# Editing a nanobody against a PqqD family protein

The target was a PqqD family protein from Flavobacterium, or possibly one domain of it.

Target sequence: MKFKITVPAGYQVKNYGNDNLDINVILENKEIFFATLFTTNNIKMLLERDESAFFWAHTMVILKDLKKETIKKFVQEAIDSESLEAIFYKIGNLGQTKGYPSKFEKITDFSNKSE

Starting nanobody: QVQLQESGGGLVQAGGSLRLSCAASERKSSFYSMGWFRQGPGKEREFAAAIKIFTDKKYYADSVKGRFTISRDNDKNTVYLQMNSLKPDDTAVYYCAALSPHPGGPIEDEDFYDYWGQGTQVTVSS

A model of the two together, with the target as the first chain:
Amino acid sequence: MKFKITVPAGYQVKNYGNDNLDINVILENKEIFFATLFTTNNIKMLLERDESAFFWAHTMVILKDLKKETIKKFVQEAIDSESLEAIFYKIGNLGQTKGYPSKFEKITDFSNKSE
Amino acid sequence: QVQLQESGGGLVQAGGSLRLSCAASERKSSFYSMGWFRQGPGKEREFAAAIKIFTDKKYYADSVKGRFTISRDNDKNTVYLQMNSLKPDDTAVYYCAALSPHPGGPIEDEDFYDYWGQGTQVTVSS
Repeated sequence: MKFKITVPAGYQVKNYGNDNLDINVILENKEIFFATLFTTNNIKMLLERDESAFFWAHTMVILKDLKKETIKKFVQEAIDSESLEAIFYKIGNLGQTKGYPSKFEKITDFSNKSE
Repeated sequence: QVQLQESGGGLVQAGGSLRLSCAASERKSSFYSMGWFRQGPGKEREFAAAIKIFTDKKYYADSVKGRFTISRDNDKNTVYLQMNSLKPDDTAVYYCAALSPHPGGPIEDEDFYDYWGQGTQVTVSS
């Protein structure tokens, strides 16, 4: 299944080992999925900064780092193992969901951008 | 219903600073994100900055990066926009916006947000 990844506009990962990132995974069949990716150091930092006994967010996934190659590999594995709906939250479909383009080919893929 | 109230707008010379505040008017509400949009004279409303409340992740339009800083207080119902090195092009009505707890979408798109303040005028004189 061909896919593309999008992130919020204006975002750039500055510290691949200590950050969090919202992603959408958009499939060629127009399905839109959401998760927030974290590194373990980032979760530790958020707990310590807030002095909190717990941390939560919608649809959390933990990765070793937030390099584009790591993110792409994870998403490909989730698709290949038919685990996308177990891991991600389905937002909706292109052409039917507010805030997204109507056509798959119009989407700029974050995982394939240089740099 | 939840209402957002902006404060801190006003007149300032170019190069100056202002700090905007946005507070929810009712009970401690949890928002997924809060942000600032602005509308300059004769322009469409545009994204300026946003923060995810629980993860503290911050997003900025290219036009304000390095000059504006968004932040939140500990109760997560109040956000601030520190605006430094202001330019005449920053003159606009600044609107606070908030999204209820819900998985993400394009955080920079005004159609994504459920709640809006009435706006506060920022005027930067040359």

The site spanned strands carrying Asp22, Phe34 and Tyr89, a helix carrying Arg49, and loops around Pro8, His58 and Tyr100. The nanobody approached it mainly through CDR2 and CDR3.

Numbering runs sequentially along each chain, without an antibody scheme. Edited residues always belong to the binder, and the partners they touch to the target. All structures and binding effects here came from computation, not measurement.

## 1. P103V

Pro103 in CDR3 packed on the target's His58 and Tyr89. Of the mutant and the starting design, neither was predicted to bind better. Valine only grazed His58, while binder Phe112 gained Ile91. The proline's packing seemed dispensable, or was compensated, and the starting design stayed the running best.

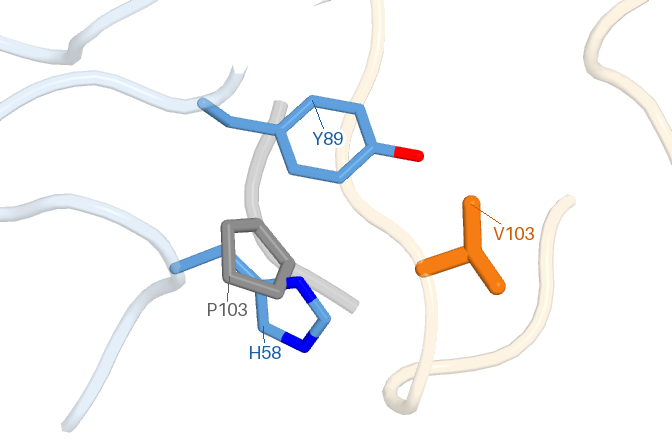
P103V near target His58 and Tyr89, with the old binder laid onto the new pose, the old side chain gray, the new one orange and target residues blue. Throughout, dashed lines are the polar contacts of just the one model drawn; the description keeps to bonds found in a majority of the models.

## 2. P106M

Pro106 in CDR3 rested against the target's Tyr100. The predicted change in binding was an increase, and this mutant became the running best. Methionine kept that partner, and binder Thr55 gained a backbone hydrogen bond to Asn20. A longer, flexible side chain may have fitted better, though the contacts explained little.

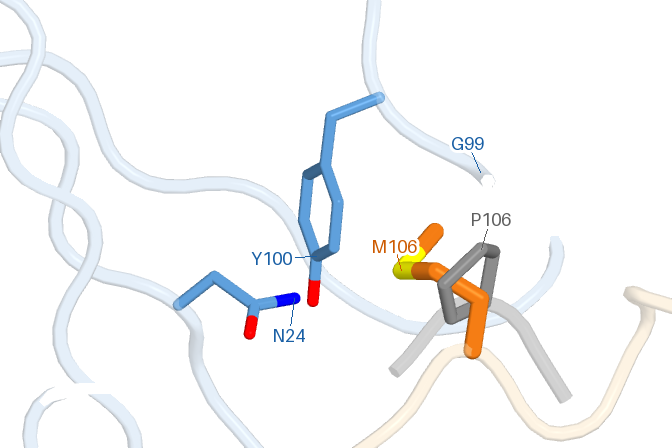
P106M with target Asn24, Gly99 and Tyr100.

## 3. F54L and D109I

Phe54 in CDR2 packed on the target's Trp56, and Asp109 in CDR3 hydrogen-bonded to the Gly99 backbone. Built from the running best, the mutant was predicted to be the stronger binder, and both edits were kept.

Leu54 lay against Phe55 and Ala57 and made a backbone hydrogen bond to Arg49, as did binder Thr55. Ile109 packed on Gly99 and Tyr100, while binder Met106 moved from Tyr100 to Pro8 and Asn24. Better nonpolar fit on two target loops was a plausible cause, but neither edit could be credited alone.

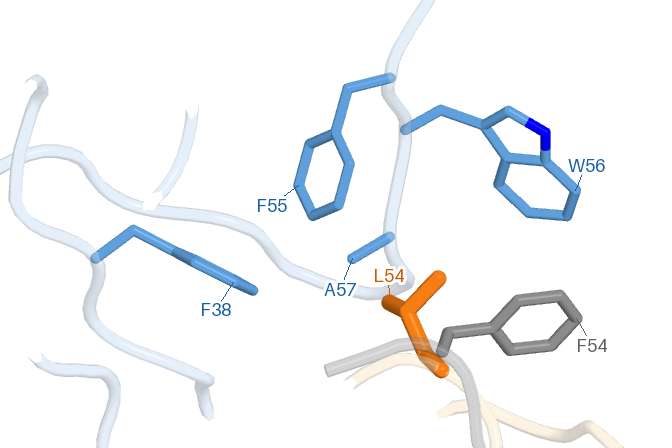
F54L with target Phe38, Phe55, Trp56 and Ala57.

## 4. K52Y and I109V

Lys52 in CDR2 made a salt bridge with the target's Asp22 and a hydrogen bond to Thr36. Ile109 covered Gly99 and Tyr100. Of the two designs, the running best was the better predicted binder. Tyr52 hydrogen-bonded to Asp22 but lost Thr36, and the shorter Val109 no longer reached Tyr100. Either edit could have been responsible.

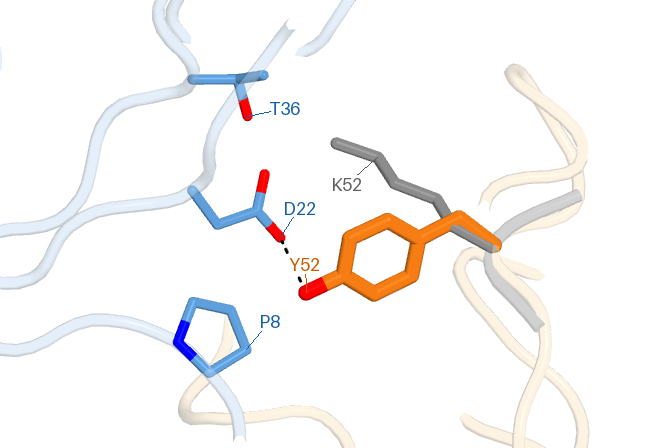
K52Y with target Pro8, Asp22 and Thr36.

## 5. G104E and I109V

Gly104 in CDR3 barely reached the target's Phe34 and Tyr89, while Ile109 lay on Gly99 and Tyr100. Predicted binding decreased. Glu104 packed on Tyr89, putting a charge against an aromatic surface, and Val109 again missed Tyr100. Two setbacks sharing I109V cast suspicion on it without isolating it.

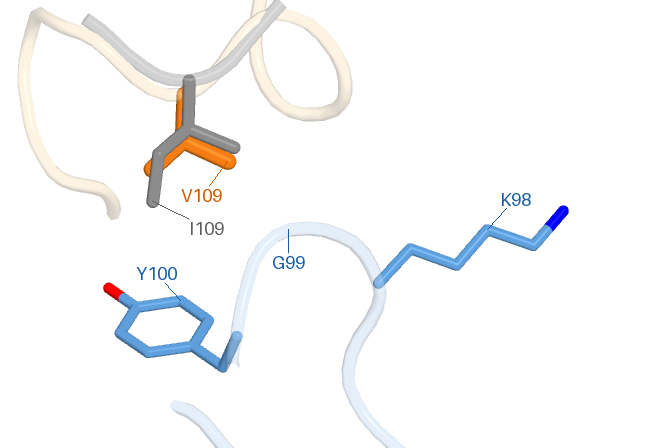
I109V with target Lys98, Gly99 and Tyr100.

## 6. P101L

Pro101 in CDR3 just brushed the target's His58. The mutant was predicted to be neither stronger nor weaker, so the running best stood. Leucine made no steady contact, suggesting that this position lay at the margin of the interface.

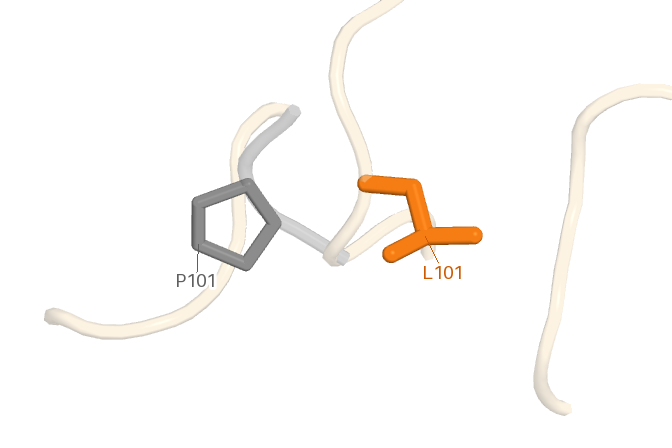
P101L, with the old binder laid onto the new pose and no target residue close enough to draw.

## 7. Y59W

Tyr59 in CDR2 packed on the target's Pro8 and Tyr11. Of the pair, the running best was expected to bind better. Tryptophan kept Pro8 but lost Tyr11, and binder residues Met106, Ile109 and Phe112 each lost an apolar partner. This single edit suggested that tyrosine's particular shape helped seat the whole interface.

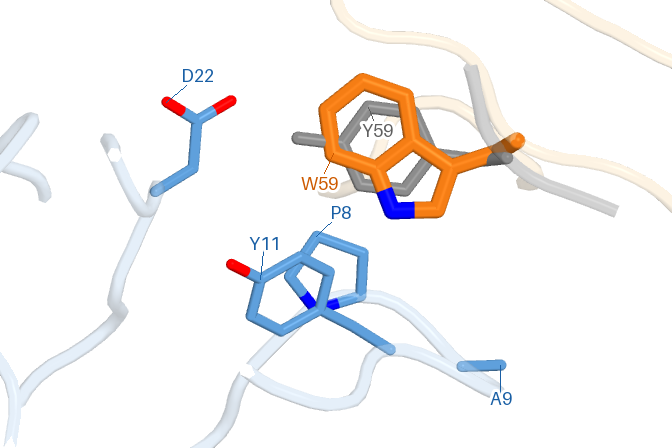
Y59W with target Pro8, Ala9, Tyr11 and Asp22.

## 8. P103R, M106L and F112Q

In CDR3, Pro103 packed on the target's His58 and Tyr89, Met106 on Pro8, Asn24 and Phe34, and Phe112 on Ile91 and Tyr100. The computed change in binding was a decrease.

Leu106 spread further, adding Thr6, Val7, Asp22 and Ile23, but Arg103 and Gln112 hardly touched the target. Replacing two nonpolar rings with polar chains may have outweighed that broader contact.

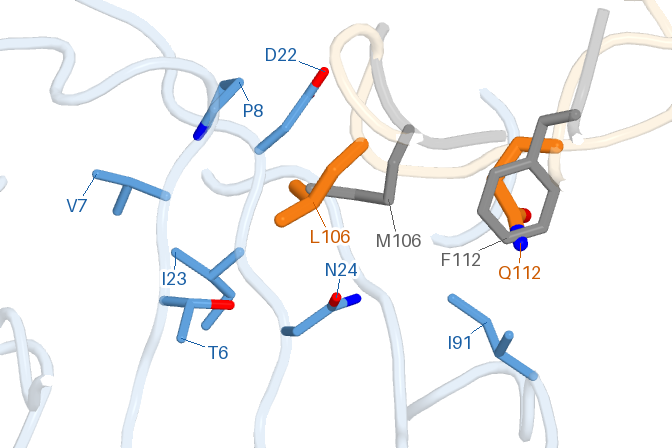
M106L and F112Q with target Thr6, Val7, Pro8, Asp22, Ile23, Asn24 and Ile91.

## 9. H102Y and D111E

In CDR3, His102 grazed the target's His58, and Asp111 lay against Lys98. The mutant was modelled as neither stronger nor weaker, and neither edit was adopted. Tyr102 only skimmed Trp56 and His58, while Glu111 preserved both the negative charge and the Lys98 contact, so little had apparently changed.

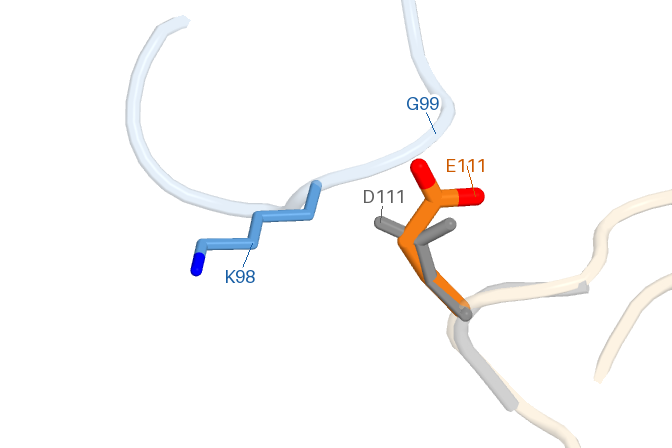
D111E with target Lys98 and Gly99.

## 10. Y59H and F112Y

Tyr59 sat on the target's Pro8 and Tyr11, and Phe112 on Ile91 and Tyr100. Of the two designs, the running best had the stronger predicted binding. His59 lost Tyr11, and Tyr112 exchanged its packing for a hydrogen bond to the Lys98 backbone. The new bond probably did not repay the lost ring contacts.

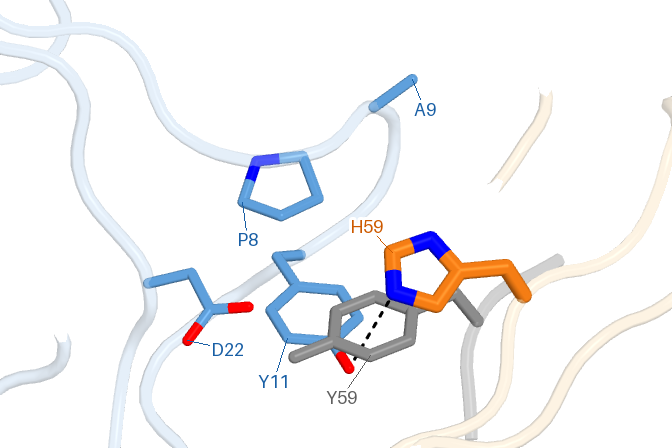
Y59H with target Pro8, Ala9, Tyr11 and Asp22.

## 11. G104T and E108I

Gly104 lightly touched the target's Phe34 and Tyr89. Glu108, also in CDR3, packed on Pro8 and hydrogen-bonded to the Ala9 backbone. Predicted binding fell sharply.

Thr104 made only a glancing contact with Phe34, and Ile108 packed on Pro8 and Ala9 without the hydrogen bond. Covering a backbone polar group while removing its partner can be costly, though G104T may also have contributed.

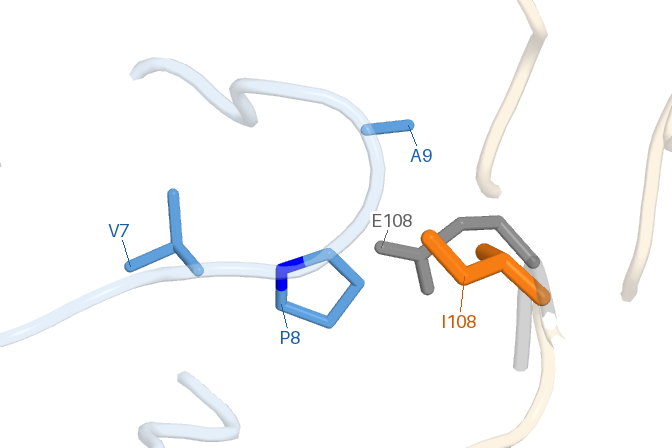
E108I with target Val7, Pro8 and Ala9.

## 12. L54V and Y59N

Leu54 packed on the target's Phe55 and Ala57 and made a backbone hydrogen bond to Arg49. Tyr59 covered Pro8 and Tyr11. The mutant was predicted to be a far weaker binder than the running best.

Val54 kept only Phe55. Asn59 retained Tyr11 and bonded to the Ala9 backbone, but lost Pro8. Binder Thr55 and Lys57 each lost a hydrogen bond too, so shrinking both side chains probably loosened CDR2.

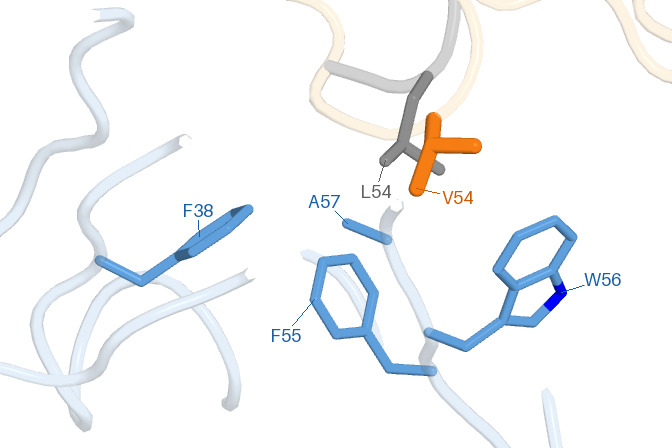
L54V with target Phe38, Phe55, Trp56 and Ala57.

## 13. I53F and D111E

Ile53 in CDR2 had no steady target contact, and Asp111 rested on the target's Lys98. Of the two designs, the mutant was the better predicted binder, and it became the running best.

Phe53 barely reached Arg49, and Glu111 stayed on Lys98. D111E had brought no gain alongside H102Y, which hinted at a role for Phe53, but the contacts did not explain the improvement.

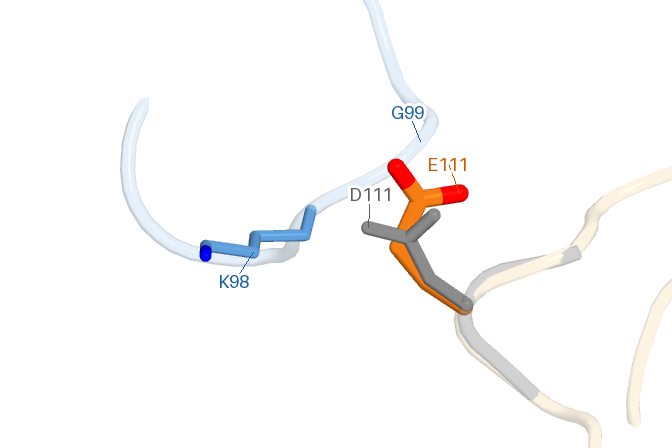
D111E with target Lys98 and Gly99.

## 14. L54V

Leu54 now packed on the target's Phe55 and kept its backbone bond to Arg49. The predicted change in binding was a decrease.

Valine held both contacts and added Ala57. However, binder Asp56 lost its salt bridge with Arg49, and binder Lys57 its hydrogen bond to the Asn20 backbone. Branching close to the backbone may have shifted CDR2 and disturbed these neighbors.

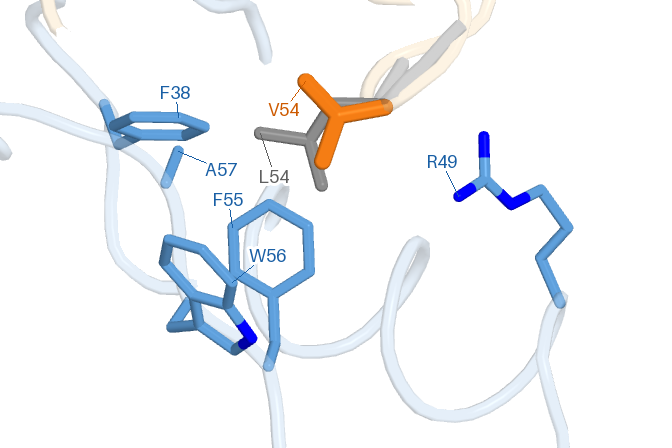
L54V with target Phe38, Arg49, Phe55, Trp56 and Ala57.

## 15. K52I, P101L and G104I

Lys52 paired with the target's Asp22 and hydrogen-bonded to Thr36. Pro101 had no steady contact, and Gly104 skimmed Phe34 and Tyr89. The mutant was predicted to be the stronger binder, and all three edits entered the running best.

Ile104 packed on Phe34, His58 and Tyr89, taking over the latter two from binder Pro103. Ile52 and Leu101 made only faint contacts, while binder Thr55 gained Phe38 and Leu46. Filling the aromatic patch was a plausible explanation, though G104I was not tested alone. The Lys52 salt bridge was dispensable in this combination.

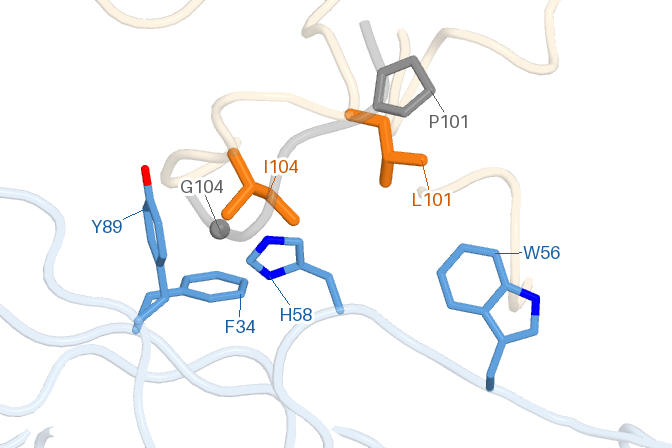
G104I and P101L with target Phe34, Trp56, His58 and Tyr89.

## 16. T55S, K57I and I104F

In CDR2, Thr55 packed on the target's Asn20, Phe38 and Leu46, with a backbone bond to Arg49. Lys57 made a salt bridge with Asp19 and hydrogen bonds to Tyr11 and the Asn20 backbone. Ile104 sat on Phe34, His58 and Tyr89. Of the two designs, the running best was by far the better predicted binder.

Ser55 and Ile57 scarcely touched the target, and Phe104 kept only Phe34. Weakening three anchors at once probably explained the large drop, but their shares could not be separated.

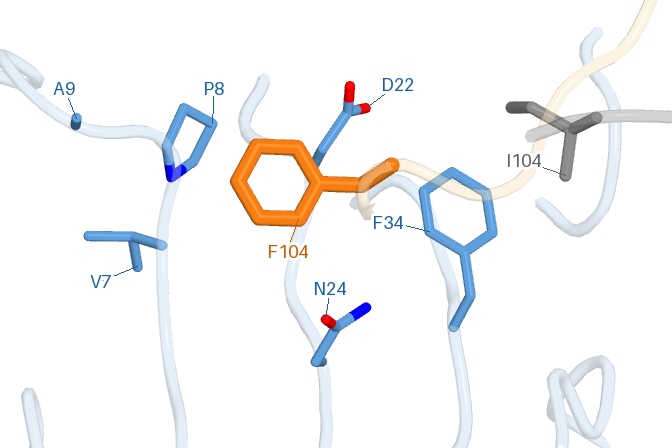
I104F with target Val7, Pro8, Ala9, Asp22, Asn24 and Phe34, the old binder laid onto the new pose.

## 17. L54Y, Y59R and F112I

Leu54 lay on the target's Phe55 and Ala57. Tyr59 packed on Pro8 and Tyr11 and hydrogen-bonded to the Asp22 backbone, and Phe112 covered Ile91 and Tyr100. Computed binding decreased steeply.

Tyr54 turned to Trp56, as the original phenylalanine had. Arg59 kept only Pro8, and Ile112 had no steady contact. The damage was probably shared across both loops.

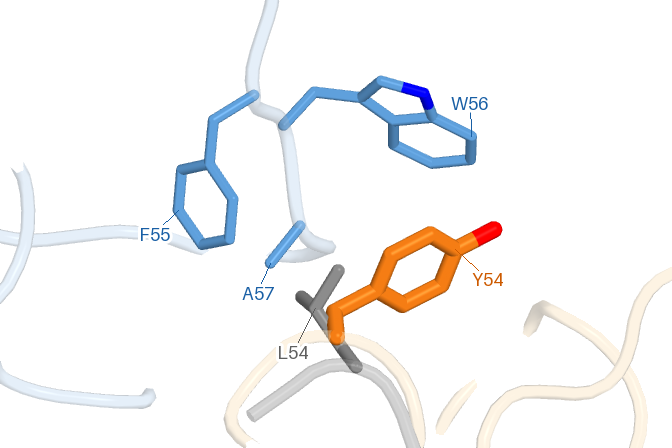
L54Y with target Phe55, Trp56 and Ala57.

## The final design

The overall best was mutant 15, carrying K52I, I53F, F54L, P101L, G104I, P106M, D109I and D111E. Its modelled interface was confident, and it was predicted to bind far better than the starting design.

Final sequence: QVQLQESGGGLVQAGGSLRLSCAASERKSSFYSMGWFRQGPGKEREFAAAIIFLTDKKYYADSVKGRFTISRDNDKNTVYLQMNSLKPDDTAVYYCAALSLHPIGMIEIEEFYDYWGQGTQVTVSS

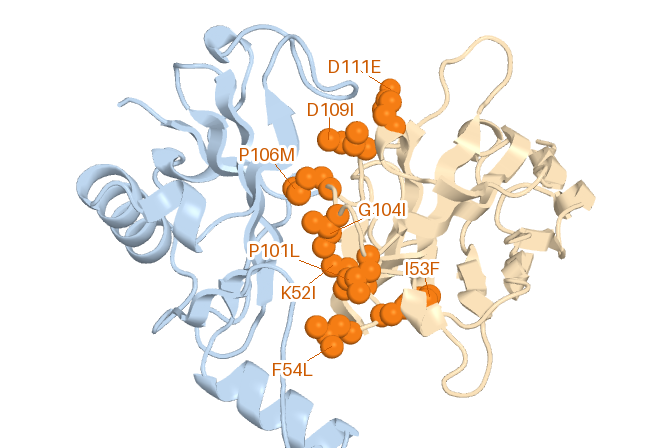
The final complex, with the target pale blue, the binder pale orange and side chains that differ from the start as orange spheres.

## What this target wanted

In CDR2, the predictions favored Leu54 against the target's Phe55 and Ala57, and Tyr59 against Pro8 and Tyr11. Every mutant replacing Tyr59 fared worse. Between them, the best design kept Thr55 on Phe38 and Leu46, an acidic Asp56 for Arg49, and a basic Lys57 for Asp19.

In CDR3, the predictions favored nonpolar side chains: Ile104 on the target's Phe34, His58 and Tyr89, Met106 between Pro8 and Phe34, Ile109 on Gly99 and Tyr100, and Phe112 on Ile91 and Tyr100. Glu108 supplied a hydrogen bond to the Ala9 backbone. Binder positions 101 to 103 appeared more tolerant. Many of these preferences were inferred from combined edits.

The clearest changes to avoid were valine at binder position 54 and tryptophan at 59, each predicted to weaken binding alone. With less certainty, the predictions also argued against shortening Ile109, replacing Phe112, or swapping the polar anchors Lys57 and Glu108 for nonpolar residues.